Substitutions in a nanobody designed against mannose-6-phosphate isomerase

The starting design was a nanobody (VHH) seated against a patch of strands and loops on mannose-6-phosphate isomerase. All structures and outcomes described here were model predictions, not experimental results.

Target sequence: MKSGSLYKVGDNDQRPWGTWHVLDIGDSHVVKRIVVNPGERLSLQYHNHRSERWTAVSGHGIAEIDGTEHGLQVGHTVDIPLKATHRVSCTGDKPLVFIEIQYGELLDENDIIRLSDDYNRV

Starting nanobody, numbered sequentially along the chain: QWQLVESGGGLVQAGGSLRLSCTASGFIFSSAFAGWYRQTAGNEREWVAFILTSGSSYYADSVKGRFTISRDNAKNTVYLQMNSLKPEDTAVYYCAAFPRDATRMSWGQGTPVTVSS

Predicted structure:
């Protein structure tokens, strides 16, 4: 069954940690802008059907990918392989902004498994 | 909750060295990344350095080659060794940490550093 949660250009969400916006969609990719507010972080998560590439364009942060931390400064790029656990933290005094390129056979905002919620239930 | 206490600030002449310390309590320090920021009067706080849980470190361009961040997990402490100090390094220096279980960074109270010419 096809997912009813496929992306559209202009899709967005506002969260306490920041925002995301879909900027472009093609047959095999989605481009999002992610904004993380100073001192905030996203939940630890992974995706079953997509890989991602992040490029920082403003601010400073730390990406955790499969338990390994990577610095994110303007121009720095990280790759998030399929099923790799990841999260991002804004460590600067201004928002961290990065461009996320998603690629894979199924690109759907509902393709997300959040590990932080499972961890905190114990 | 989480506490960070900086120390080691003071007055030093240009070209000199100073070592800042920041001691953490209330969280598992070895699983947190930590960093240093600074703020001059009338300006926004700026990032100086970060150290990851692995010990890998990252620096702002303005301090590369002069400052070294390090950590001692047994003492719950992060350090900033500041060498070849310039008057432009004059600021209040703040320690920060991001504990693994936190959704927000924690900050220290700041320690002033004055570099005289």

The nanobody's CDR3 loop ran along target Gly39, Glu40 and Arg41, forming backbone hydrogen bonds. CDR1 and CDR2 covered the strands bearing target Ile62, Glu69 and Gly71, while framework residues Tyr37 and Trp47 met target Thr91 and His60, respectively. Each mutant was compared with its parent, the best design up to that point.

Phe98→Ser replaced a CDR3 ring that lay against target Gly39, Glu40, Arg41 and Ser89. In this mutant, predicted binding was weaker than in the parent. No reliable pose emerged, but serine was probably too small to cover the same surface.

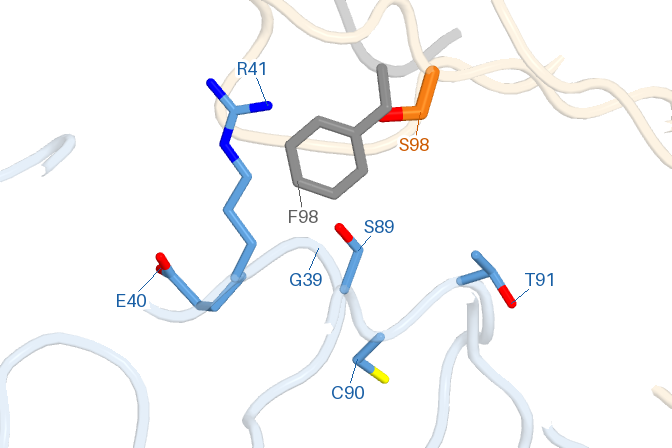
Phe98→Ser is shown with the old side chain in gray, the new one in orange, and target residues including Gly39, Glu40, Arg41 and Ser89 in blue. Throughout, dashed lines are the polar contacts of just the one model drawn; the discussion ignores those that don't recur across predictions.

Tyr58→Ser altered a CDR2 residue resting on target Gly71. Its computed effect was to reduce binding. The mutant could not be placed with confidence. Glycine leaves backbone exposed, which a flat ring may cover better than a short side chain.

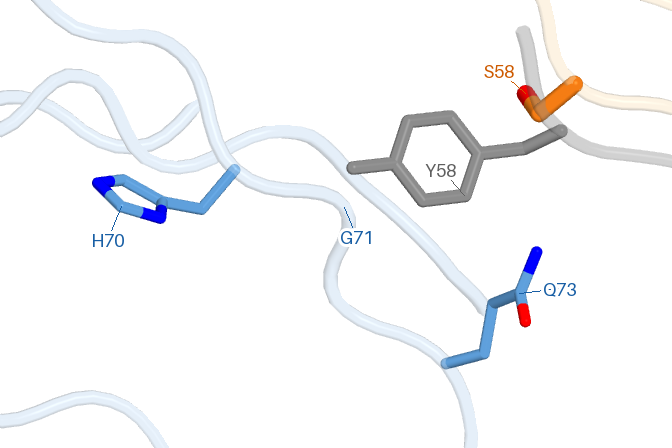
Tyr58→Ser is shown beside target His70, Gly71 and Gln73.

Met105→Ile changed a CDR3 residue that touched target Gly39 and Thr91 and shared a backbone hydrogen bond with Gly39. The model expected binding to fall, and left the pose uncertain. Isoleucine branches next to the backbone and may have crowded that pairing.

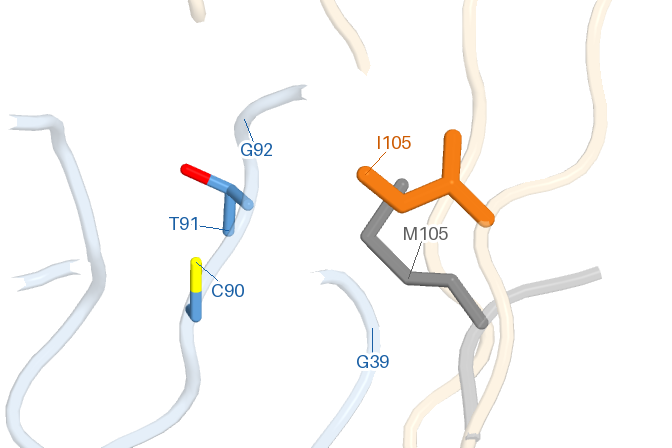
Met105→Ile is shown with target Gly39, Cys90, Thr91 and Gly92.

Met105→Leu placed leucine at the same site, beside target Gly39 and Thr91. This seemed to help predicted binding, and the mutant became the parent. Leu105 kept the hydrogen bond and packing with Gly39 but no longer touched Thr91, while nanobody Trp47 gained contact with target Gly92. Leucine branches one carbon farther out than isoleucine and is less flexible than methionine, which may have given a settled fit without crowding.

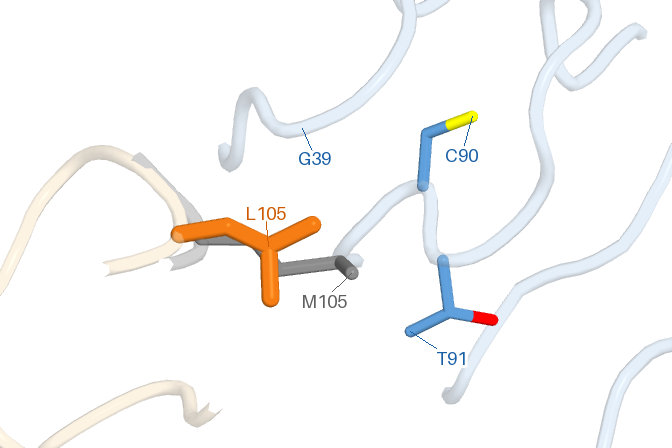
Met105→Leu is shown with target Gly39, Cys90 and Thr91.

Phe98→Trp and Asp101→Glu were made together in CDR3. Phe98 lay on the target's Gly39–Arg41 loop and Ser89, and Asp101 sat near the like charge of target Asp118. Modelled binding was far weaker than in the parent. No dependable pose was found, and this mutant alone could not separate the two effects.

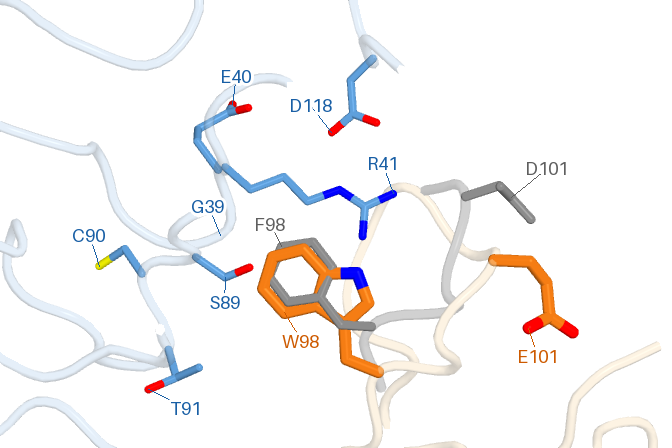
Phe98→Trp and Asp101→Glu are shown with target Gly39, Glu40, Arg41, Ser89 and Asp118.

Asp101→Glu alone lengthened the acidic side chain near target Asp118. It did essentially nothing to predicted binding and was not retained. Glu101 had no lasting target contact; nanobody Tyr37 gained packing against target Thr91, and nanobody Tyr58 lost it against target Gln73. The preceding loss therefore probably arose from Trp98, perhaps through excess bulk.

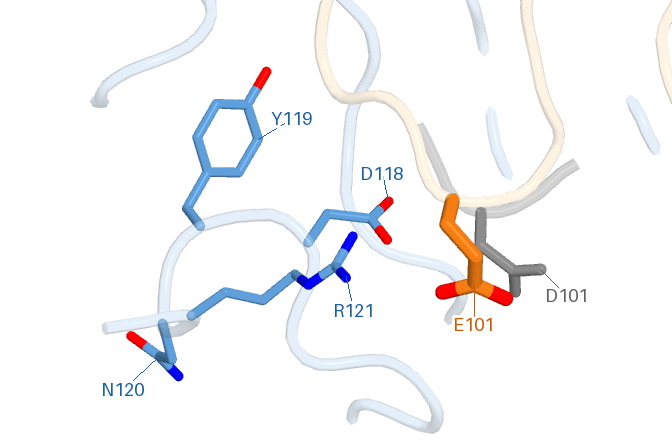
Asp101→Glu is shown near target Asp118, Tyr119, Asn120 and Arg121.

Arg104→Tyr replaced a CDR3 residue that lay against target Glu40 and formed a salt bridge with it. Binding was expected to fall sharply. The complex was not confidently modelled, but loss of the positive charge facing Glu40 was a plausible cause.

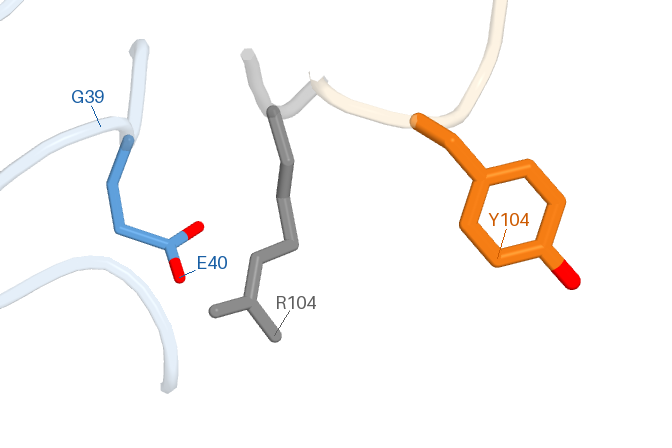
Arg104→Tyr is shown laid onto the parent's pose, beside target Gly39 and Glu40.

Ala102→Trp enlarged a CDR3 residue whose backbone hydrogen-bonded to target Arg41. The substitution appeared to hurt computed binding severely, and no clear pose resulted. The large indole may have kept the two loops from approaching closely.

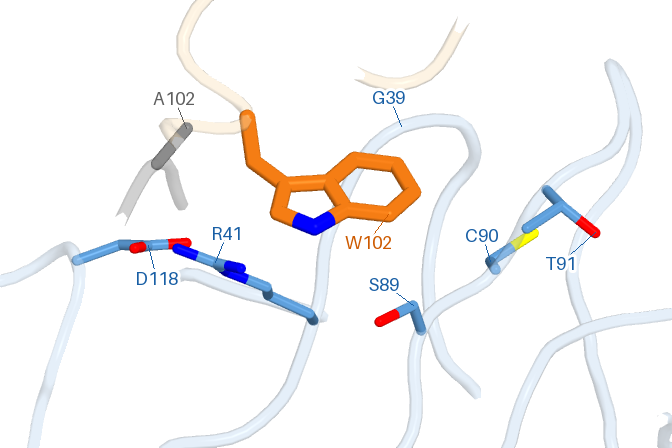
Ala102→Trp is shown with target Gly39, Arg41, Ser89 and Asp118.

Tyr58→Ser was then made in the Leu105 parent, where the tyrosine touched target Gly71 and Gln73 and hydrogen-bonded to the Gly71 backbone. Predicted binding was again weaker than in the parent, with an uncertain pose. Serine has a hydroxyl but presumably lacked the ring's reach and surface.

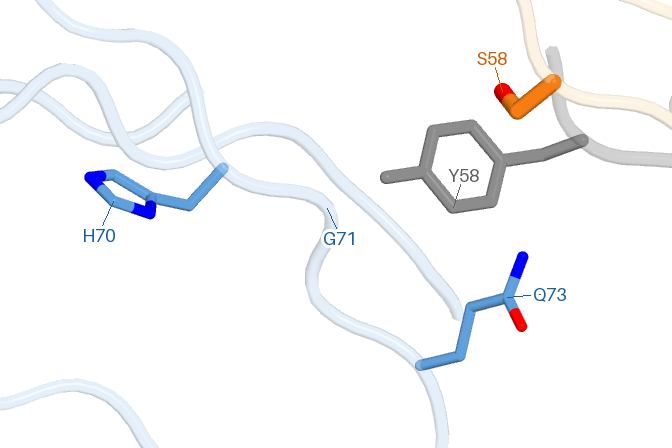
Tyr58→Ser is shown with target His70, Gly71 and Gln73.

Phe98→Gln put an amide in place of the ring lying on target Gly39, Glu40, Arg41 and Ser89. The modelled effect was to reduce binding greatly, leaving no trustworthy pose. Together with the serine and tryptophan mutants, this suggested a need for a nonpolar face of about phenylalanine's size.

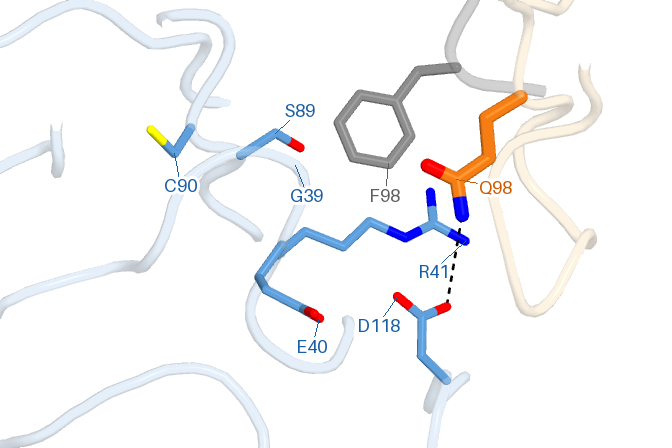
Phe98→Gln is shown with target Gly39, Glu40, Arg41 and Ser89.

Pro99→Arg was combined with Asp101→Glu in CDR3. The Pro99 backbone hydrogen-bonded to target Arg41, and Asp101 lay near target Asp118. The model expected binding to rise, and both substitutions were carried forward. Arg99 kept the backbone bond, and Glu101 only grazed target Ser116 and Asp118. Nanobody Phe33 and Thr103 gained packing against target Glu64 and Arg41, respectively. Since Glu101 alone had been neutral, the gain probably required Arg99, perhaps because removing proline let the loop settle differently.

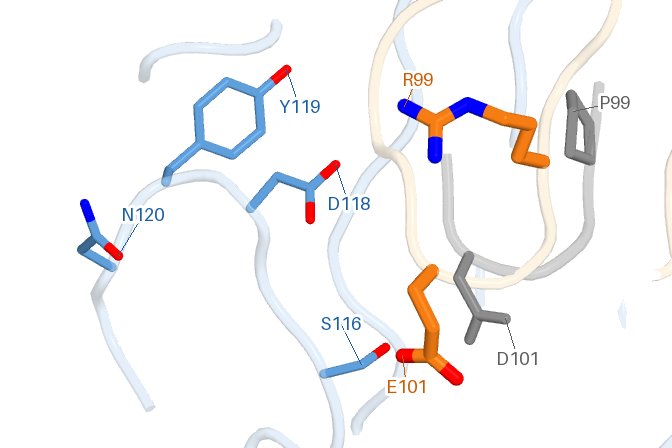
Pro99→Arg and Asp101→Glu are shown near target Ser116, Asp118, Tyr119 and Asn120.

Phe33→Met changed a CDR1 residue pressed against target Ile62, Glu64 and Glu69. It seemed to help predicted binding greatly, and this mutant became the parent. Met33 touched Ile62 and Glu69 but not Glu64, which gained a salt bridge with nanobody Arg100. Nanobody Tyr58 also gained packing against target Gly71. The slimmer, flexible side chain may have kept Ile62 covered while leaving room for the charge pair.

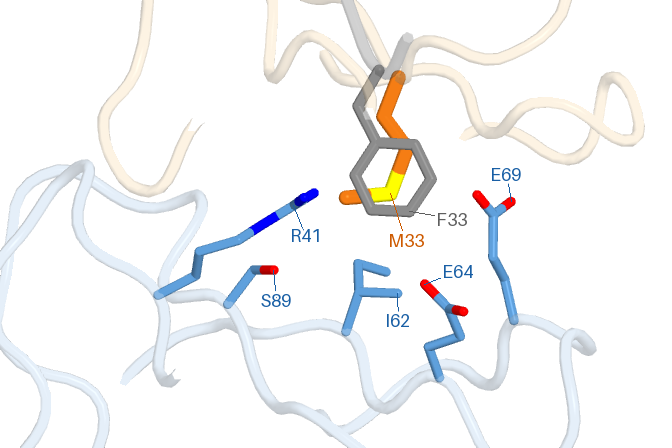
Phe33→Met is shown with target Ile62, Glu64 and Glu69.

Thr53→Lys and Arg100→Trp were introduced together. Thr53, in CDR2, lay against target Glu69 and hydrogen-bonded to it through both backbone and side chain. Arg100, in CDR3, paired with target Glu64 and made a backbone hydrogen bond to target Arg87, despite their like charges. Computed binding was far weaker than in the parent, with no reliable pose. Either substitution could have disrupted polar contacts with a target glutamate, and neither was tested alone.

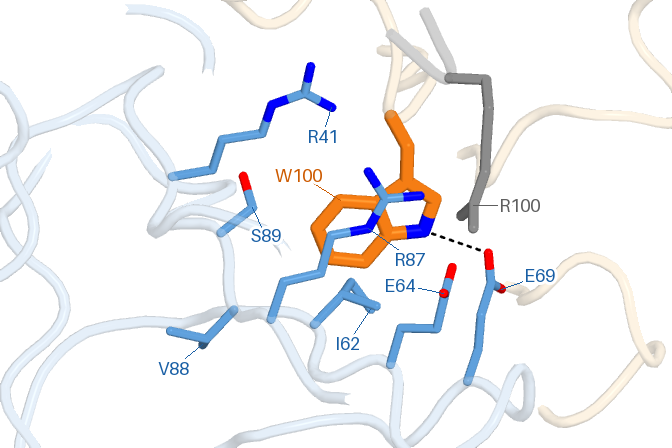
Arg100→Trp is shown with target Ile62, Glu64, Glu69 and Arg87.

Met33→Thr shortened the side chain lying on target Ile62 and Glu69. Its predicted effect was to reduce binding. Thr33 still touched Ile62 and hydrogen-bonded to Glu69. Nanobody Tyr37 and Phe98 gained packing against target Thr91, and nanobody Phe50 reached Ile62 as nanobody Tyr58 lost it. These contacts did not readily explain the decline, although threonine offers less nonpolar surface.

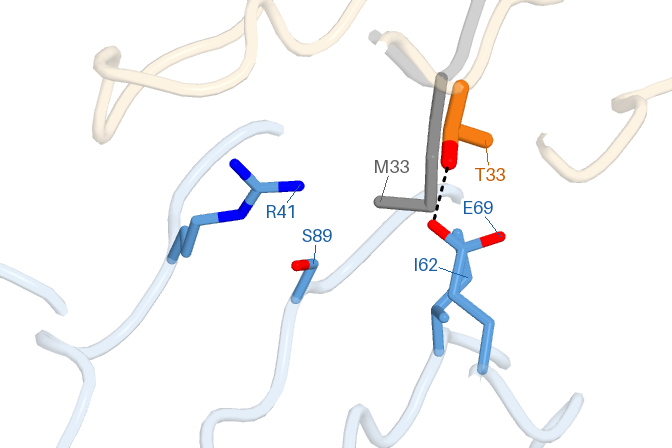
Met33→Thr is shown with target Arg41, Ile62, Glu69 and Ser89.

Arg104→Lys exchanged the basic residue that, in this parent, simply rested against target Glu40. The model expected binding to hold, and arginine was kept. Lys104 lay against Glu40 and formed a salt bridge with it. Set beside the tyrosine mutant, this suggested that either long, positive side chain would serve.

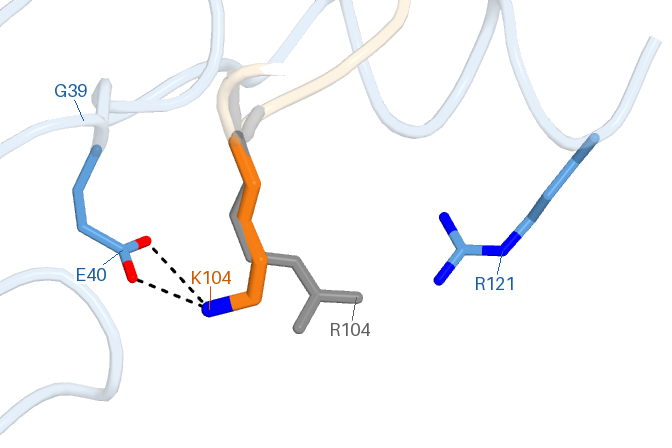
Arg104→Lys is shown with target Gly39, Glu40 and Arg121.

Met33→Phe and Ala34→Val were paired in CDR1, where Met33 touched target Ile62 and Glu69 and Ala34 had no consistent target contact. The pair appeared to hurt modelled binding. Phe33 kept both contacts and again reached target Glu64, Val34 stayed off the interface, and nanobody Ser54 gained hydrogen bonds to Glu69. The result fitted the earlier preference for methionine, though valine may also have contributed.

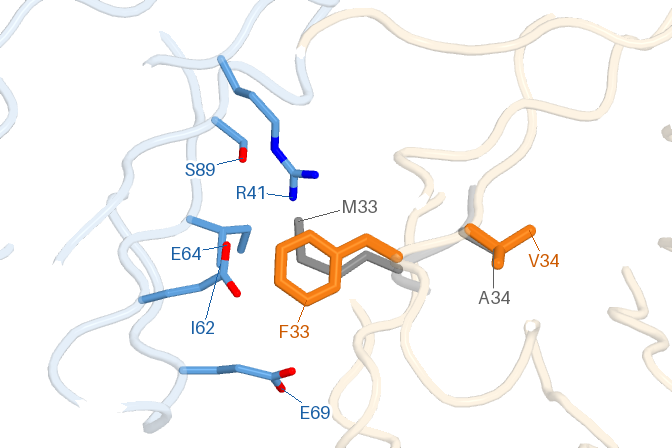
Met33→Phe and Ala34→Val are shown with target Ile62, Glu64 and Glu69.

Leu52→Arg was made with Arg99→Trp. Leu52, in CDR2, covered target Ile62 and Glu69, whereas Arg99 by then only brushed target Arg41. In this mutant, predicted binding was far weaker than in the parent, and the pose was unresolved. A charge over nonpolar Ile62 or added bulk in CDR3 could have been responsible.

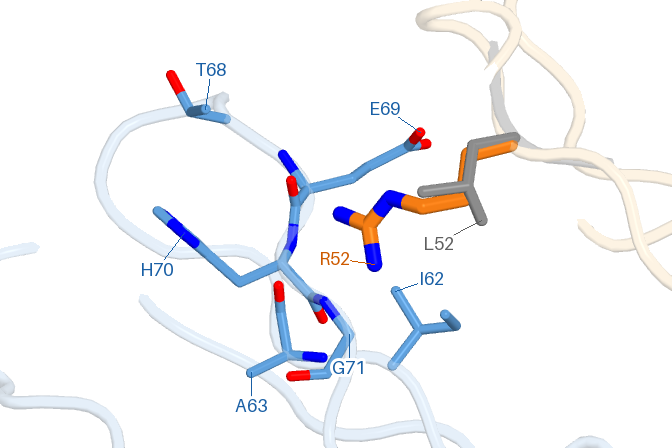
Leu52→Arg is shown laid onto the parent's pose, with target Ile62, Glu69 and Gly71.

The best design carried Phe33→Met, Pro99→Arg, Asp101→Glu and Met105→Leu. Its interface was modelled with confidence, and it was predicted to bind far better than the starting nanobody.

Final sequence: QWQLVESGGGLVQAGGSLRLSCTASGFIFSSAMAGWYRQTAGNEREWVAFILTSGSSYYADSVKGRFTISRDNAKNTVYLQMNSLKPEDTAVYYCAAFRREATRLSWGQGTPVTVSS

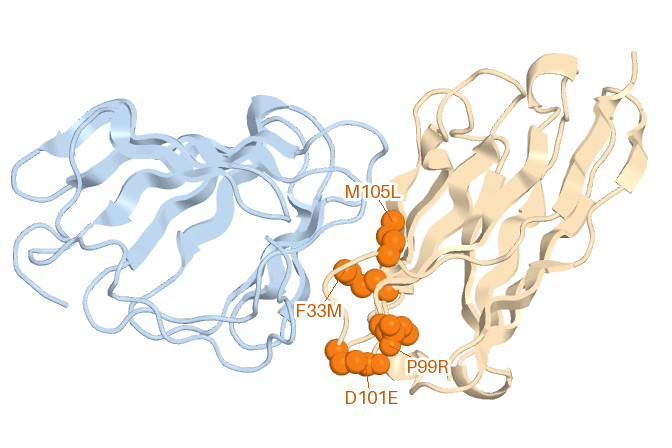
The final complex is shown with the target in pale blue, the nanobody in pale orange, and side chains that differ from the start as orange spheres.

Overall, the predictions favored a CDR3 held close to the target's Gly39–Arg41 loop by backbone hydrogen bonds from nanobody residues 102, 103 and 105. There they preferred phenylalanine at 98, small alanine at 102, arginine or lysine at 104, and leucine at 105, with Arg99 and Glu101 favored as a pair. Over the strands around target Ile62 and Gly71, they preferred flexible, nonpolar methionine at 33 and the tyrosine ring at 58. They also supported keeping nanobody Leu52 on Ile62, and Thr53 and Arg100 facing the target glutamates, though only on the evidence of double mutants. They disfavored serine at 58, polar or larger residues at 98, bulk at 102, an uncharged ring at 104, and the β-branched residues tried at 33 and 105.